Designing a minibinder against D,D-heptose 1,7-bisphosphate phosphatase

The target is D,D-heptose 1,7-bisphosphate phosphatase from Methanococcales.

Target sequence: MSKTVFLDRDGVINKKLENDYVKSISEFEILEGVKIALQKLKELGYLLVVITNQQGIGKGIMSEKDLLKVHEHMLKELPEIDDIFYCPHLNGTCNCRKPENKMLYDAKEKLDIDFNKSWMIGDSKSDILCGKSVGCKTIMICDNLKQHFGDFMGKNLVECVEIIEKNR

Starting binder sequence: MSSLSASELRRIIAELRRALRAYRRAVGYGGDSDDTGVYRVSRRSIAPALILLSLIEEAEKALAARQ

Modelled complex:
Amino acid sequence: MSKTVFLDRDGVINKKLENDYVKSISEFEILEGVKIALQKLKELGYLLVVITNQQGIGKGIMSEKDLLKVHEHMLKELPEIDDIFYCPHLNGTCNCRKPENKMLYDAKEKLDIDFNKSWMIGDSKSDILCGKSVGCKTIMICDNLKQHFGDFMGKNLVECVEIIEKNR
Amino acid sequence: MSSLSASELRRIIAELRRALRAYRRAVGYGGDSDDTGVYRVSRRSIAPALILLSLIEEAEKALAARQ
């Protein structure tokens, strides 16, 4: 069974757009240090799996084609990413939107993942609740110690890798 | 696409959507066929999915132009 780092996309890999969705490559800005962090995680033997809520599709603000163009670009720039699971639905119309854990279980089935050896990294409460619900160790990316919900806190993905190295 | 009737375009769109569903099932989508489940792409599956979605979009635009 494989050890994995589950990664939220917005706010972890790319800059989050306030009150909006990343709809094109020009709106997709990879955060500083992400490529180096992903390379280190691969060197540590992790699968890297993106788990992302993309409600903009369900709202009709963007198409699935728009999203896949962004994800094709992301995979070209960050070839360390092994797989991408996403929920395109409106909130309340599906059973797979984080904090629901269906995307994690589907990833486990497809990739033979051992949750007990795996991590979930996100910048929101829904990411952390999702990861905890399957027994992953969790790291929340945030700046406020009293508002984080993870087992650990990091300011960016580089710090999350340091935490993983110390606690694996 | 300019030479196709509206009924031909509707049939092509339906066939392309069936092909997309079949492709998603073949590459190991974790979800079901009713579009309420988990969506997945990998480096190997993303280009074929994009091709199908692009063809559907072109056919839908052509259909809309006839109405």

All structures and binding outcomes here are computed predictions, and none comes from an experiment.

What happens when the starting binder receives R40S, V41Q and R43P? It is far less likely to bind, by the model, and is set aside. In the binder's strand, R40 forms a salt bridge with target D83, while V41 pairs its backbone with target I84 and rests against L68 and Y86. Just beyond, R43 hydrogen-bonds to the target backbone at P79 and I81. The variant has no reliable placement. Losing a charge pair and making a greasy contact polar could both matter, but the replacements are not tested separately.

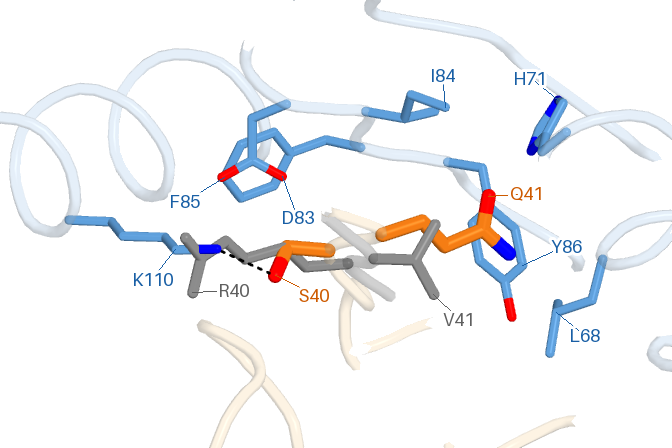
Binder V41Q and R40S near target D83, I84 and F85, with old side chains gray, new ones orange and target residues blue. Throughout, dashed lines are the polar contacts of just the one model drawn; the text goes by what most predictions agree on, which may be fewer bonds.

How do G37F, A49K and L50P affect the starting design? The variant ranks far lower and is dropped. Binder G37, in a loop, makes a backbone hydrogen bond to target H89. In the second helix, A49 grazes target L68, and L50 lies against K65, L68, K69 and E72. The model cannot place the variant with confidence. Proline breaking the helix is plausible, though added bulk at 37 or 49 may contribute.

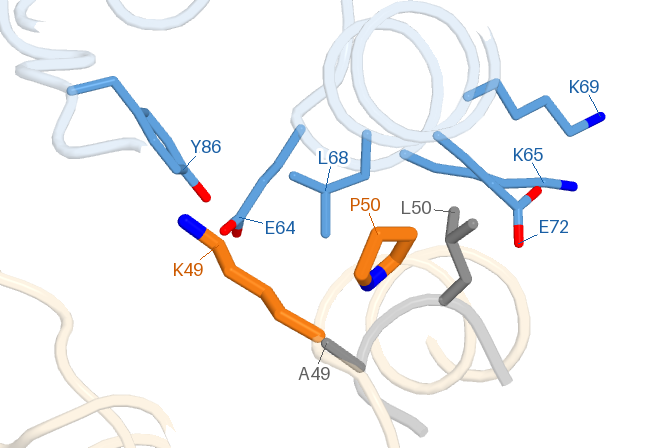
Binder L50P and A49K, overlaid on the earlier pose, near target K65, L68 and E72.

What about V38P with L53A? This pair comes out ahead in the prediction and becomes the best design so far. In the binder's loop, P38 keeps valine's contacts with target C96, K102 and M103 but gives up F85 and D106. In the second helix, A53 retains target K65 and loses E64 and L68, while binder E57 gains a hydrogen bond to target S63. A stiffer loop or a less crowded helix might explain the gain.

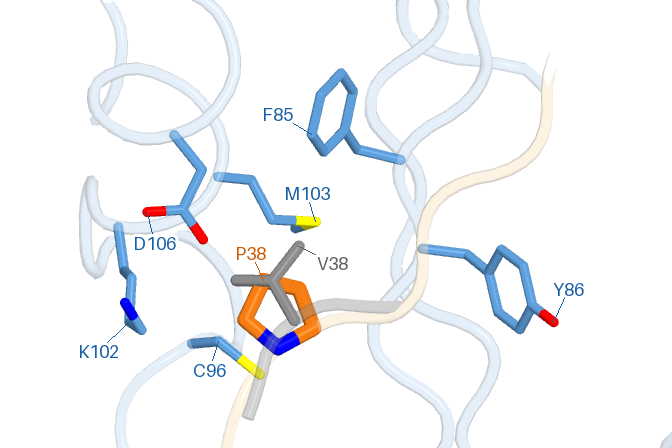
Binder V38P beside target C96, K102 and M103.

What does I46Y do to the best design so far? It is expected to hurt badly, so isoleucine stays. From the second helix, binder I46 nestles among target L68, H71, E72 and L75. With tyrosine there is no dependable pose, suggesting that the ring is too large for this spot.

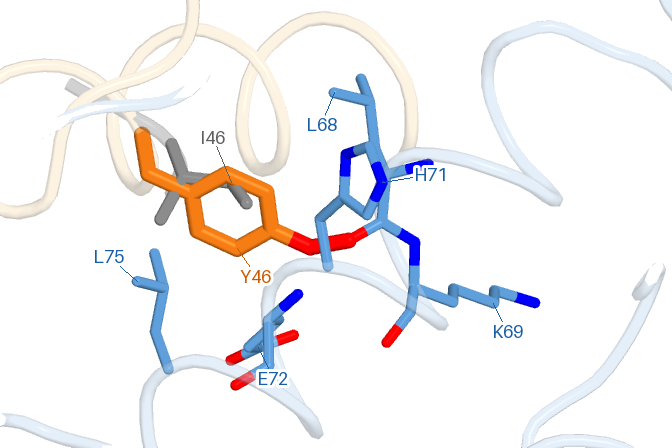
Binder I46Y among target L68, H71, E72 and L75.

How does A47P fare? It falls far behind in the prediction and is discarded. Binder A47 only brushes target E72, so its contacts hardly explain why the variant has no convincing pose. Proline lacks a backbone NH and may distort the helix beside I46.

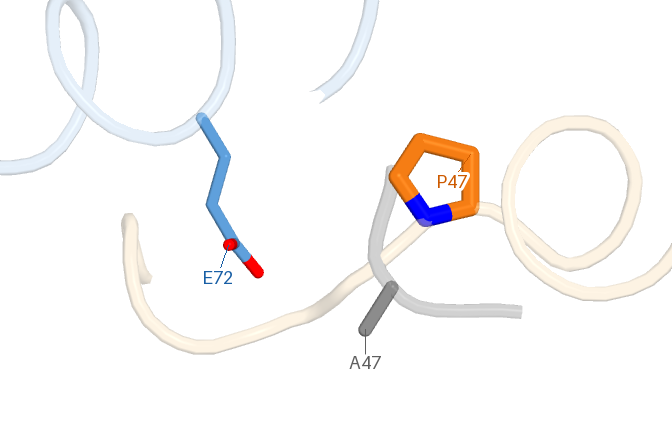
Binder A47P, overlaid on the earlier pose, near target E72.

What is the effect of A26P? The design ranks higher, and the replacement is kept. Binder A26 sits in a loop with no lasting target contact, whereas P26 lies against target F85 and D106. Binder G37 also recovers its hydrogen bond to target H89, lost with V38P and L53A. The proline ring probably both covers the target's phenylalanine and steadies the loop.

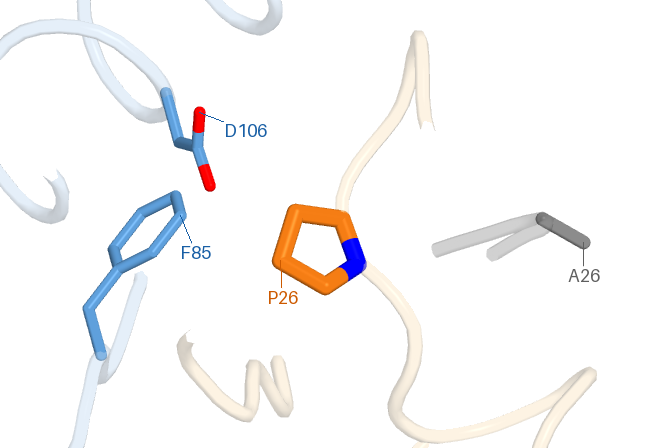
Binder A26P beside target F85 and D106, with the old binder overlaid on the new pose.

What if A47P is now combined with I12L? The result ranks far below the best design so far, and neither is retained. Position 12, in the binder's first helix, makes no consistent target contact with either residue. P47 skims target E72 as alanine does, and binder G37 loses its bond to target H89. These small changes explain little, but the earlier trial of A47P alone points toward the proline.

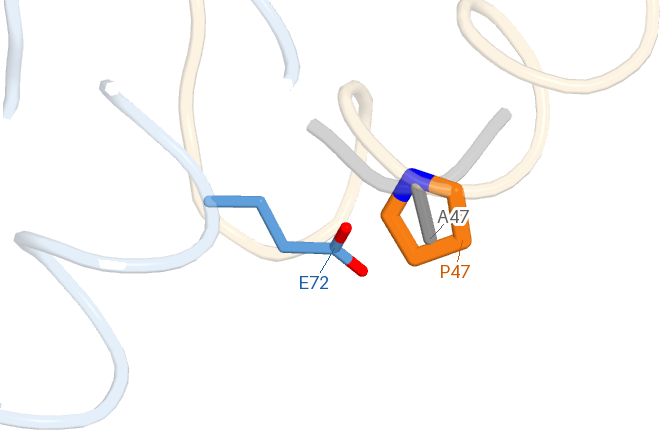
Binder A47P near target E72.

How does the second helix respond to I46M, L50V and E57D? The design is much less likely to bind, by the model, and all three are dropped. Binder M46 loses isoleucine's contact with target L68, and V50 no longer reaches K65 or K69. D57 preserves the salt bridge with target K65 but not the hydrogen bond to S63. The binder's loop also loses its bonds to target H89. The helix seems to fit less well, though no single replacement can be blamed.

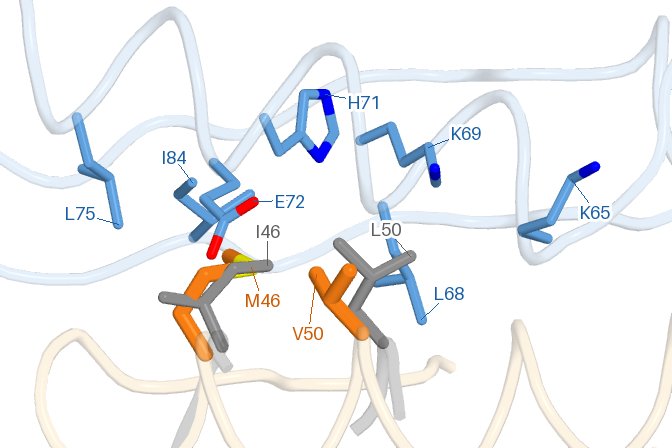
Binder I46M and L50V facing target K65, L68, K69 and L75.

What follows from R24I, V27D and S42N? Together they are expected to help, and they give the new best design so far. In the binder's first helix, I24 gives up arginine's salt bridge with target E64. Among the loop residues, D27 lightly touches target K110, and N42 rests on D83, which serine scarcely reaches. Binder P26 gains a backbone hydrogen bond to target K110, and T36 trades its bond to H89 for backbone pairing with N95 and contact with C94. Better seated loops may outweigh the lost salt bridge, but the credit cannot be divided.

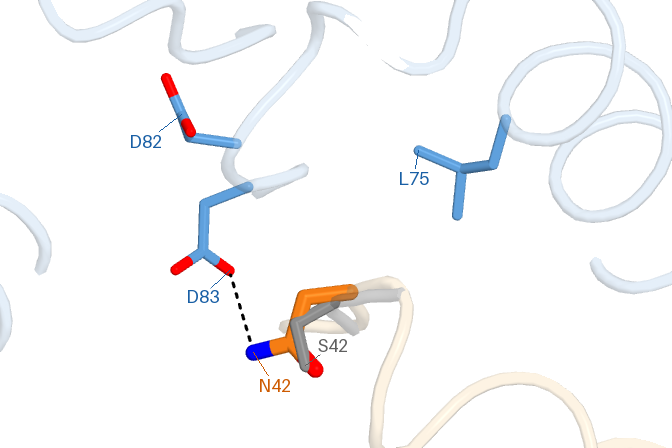
Binder S42N near target L75, D82 and D83.

Where do D35L and R43V leave the design? It ranks about level, and the pair is not adopted. Binder loop position 35 only grazes target H89 either way. V43 merely brushes target L75, giving up arginine's bonds to the P79 and I81 backbone and its salt bridge with D82. Those polar contacts appear dispensable here, perhaps because water can take their place.

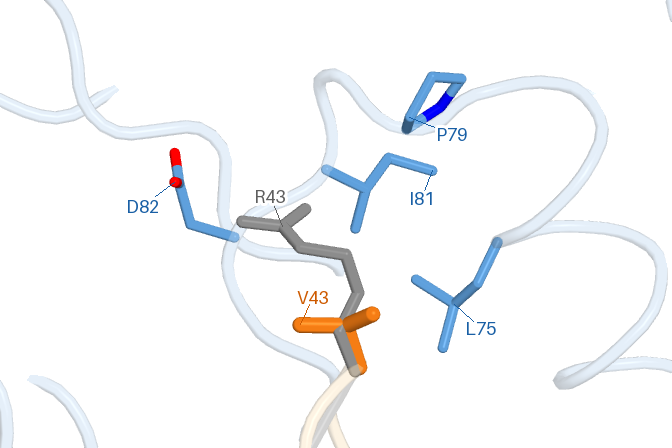
Binder R43V near target P79, I81 and D82.

What does the reversal P38V do? The prediction hardly moves, and proline stays. Binder V38 regains target F85 and D106, but P26 loses those same partners and T36 loses its pairing with target N95. Positions 26 and 38 seem to share one patch. The tie hints that L53A drove the earlier gain, although the binder has changed since then.

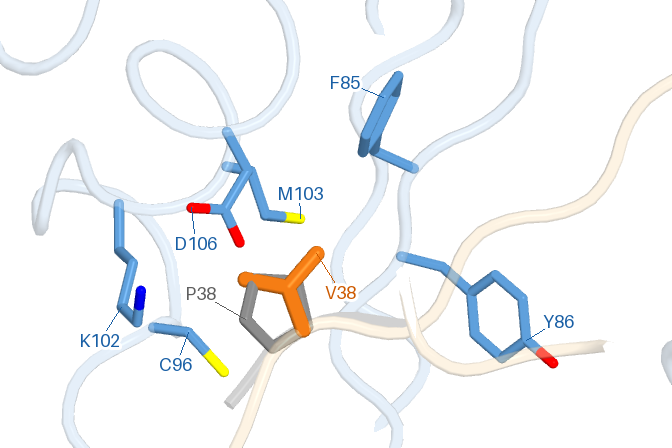
Binder P38V beside target F85, M103 and D106.

How do P38F and A47G compare with the best design so far? They come out behind in the prediction and are left out. Binder F38 adds contacts with target F85 and D106, but P26 loses F85, and T36 loses C94 and N95. G47, like alanine, barely reaches target E72. The large ring may crowd the loops, or glycine may loosen the helix.

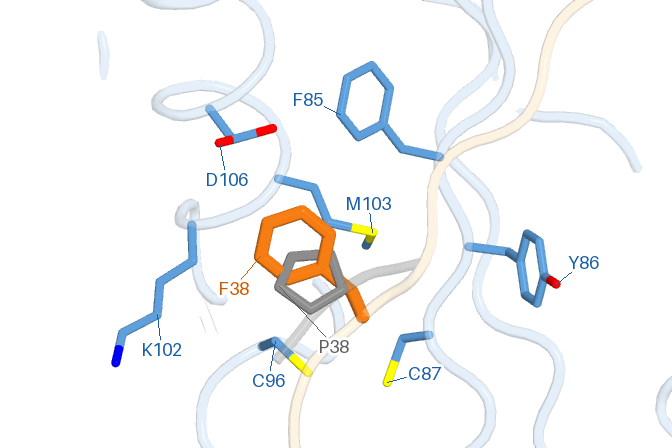
Binder P38F beside target F85, C96, K102 and M103.

What is the outcome of E57Y? It is expected to hurt greatly, so glutamate remains. Binder E57, on the second helix, hydrogen-bonds to target S63 and lies along K65. The tyrosine variant cannot be placed reliably. Given that shorter aspartate also loses S63, the site probably favors both glutamate's charge and its reach.

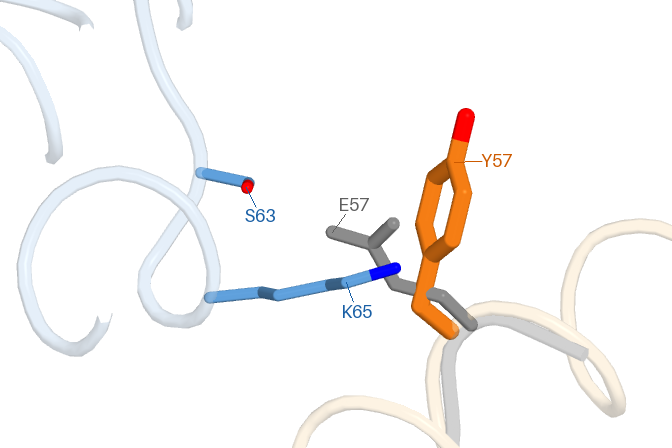
Binder E57Y, overlaid on the earlier pose, near target S63 and K65.

What does I46T bring? The variant ranks far lower and is not kept. Binder I46 fills the space among target L68, H71, E72 and L75, and with smaller, polar threonine no trustworthy pose emerges. Alongside the tyrosine and methionine variants, this suggests a need for a nonpolar side chain of isoleucine's size and shape.

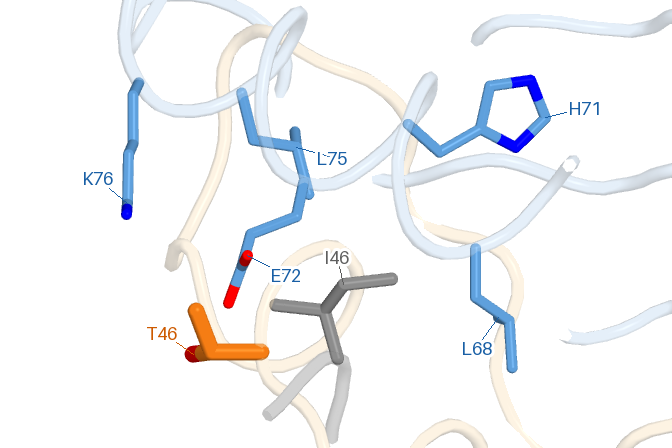
Binder I46T, overlaid on the earlier pose, among target L68, H71, E72 and L75.

How about T36W? The model rates it about equally likely to bind, and threonine stays. Either binder residue touches target C94 and pairs with the N95 backbone. This loop position appears to work mainly through its backbone, leaving room for very different side chains.

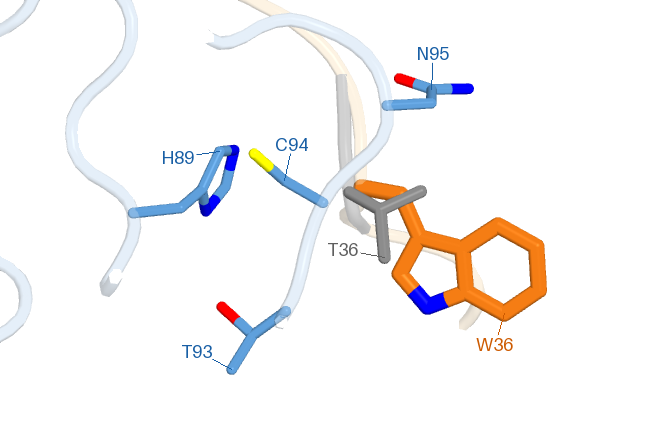
Binder T36W near target C94 and N95.

What results from I24V with L50Y? The pair lands far behind in the prediction and is dropped. Binder I24 only skims target E64 and Y86, while L50 lies against K65, L68 and K69. Neither new residue holds a steady contact, the binder shifts, and its G37 loses the bond to target H89. Tyrosine may be too bulky at 50, though its effect is not isolated.

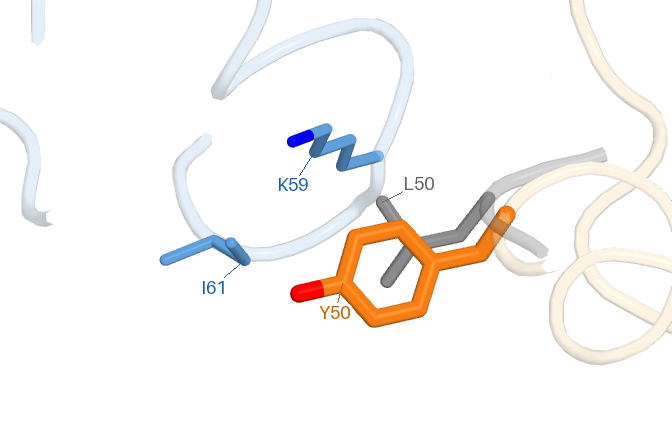
Binder L50Y with target K59 and I61, with the old binder overlaid on the new pose.

The best design overall carries R24I, A26P, V27D, V38P, S42N and L53A. It ranks far above the start, with a confidently predicted interface.

Final binder sequence: MSSLSASELRRIIAELRRALRAYIRPDGYGGDSDDTGPYRVNRRSIAPALILASLIEEAEKALAARQ

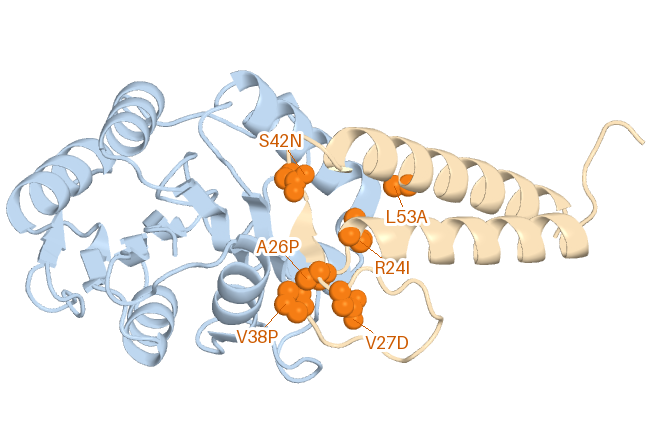
The final complex, with the target pale blue, the binder pale orange and side chains that differ from the start as orange spheres.

The predictions favor a binder whose strand pairs with the target's, through the backbones of binder Y39 and V41 against target Y86 and I84, with binder R40 bridging to target D83. In the loops, they favor proline at 26 over target F85 and a compact proline or valine at 38 against C96, K102 and M103. Binder positions 35, 36 and 43 look more tolerant.

On the second helix, the predictions prefer isoleucine at 46 and leucine at 50 around target L68, and glutamate at 57 to reach target S63 and K65. A small alanine at 53 fits well, though it is never tested alone. They argue against proline or glycine in this helix, tyrosine at 46, 50 or 57, and a small polar residue at 46.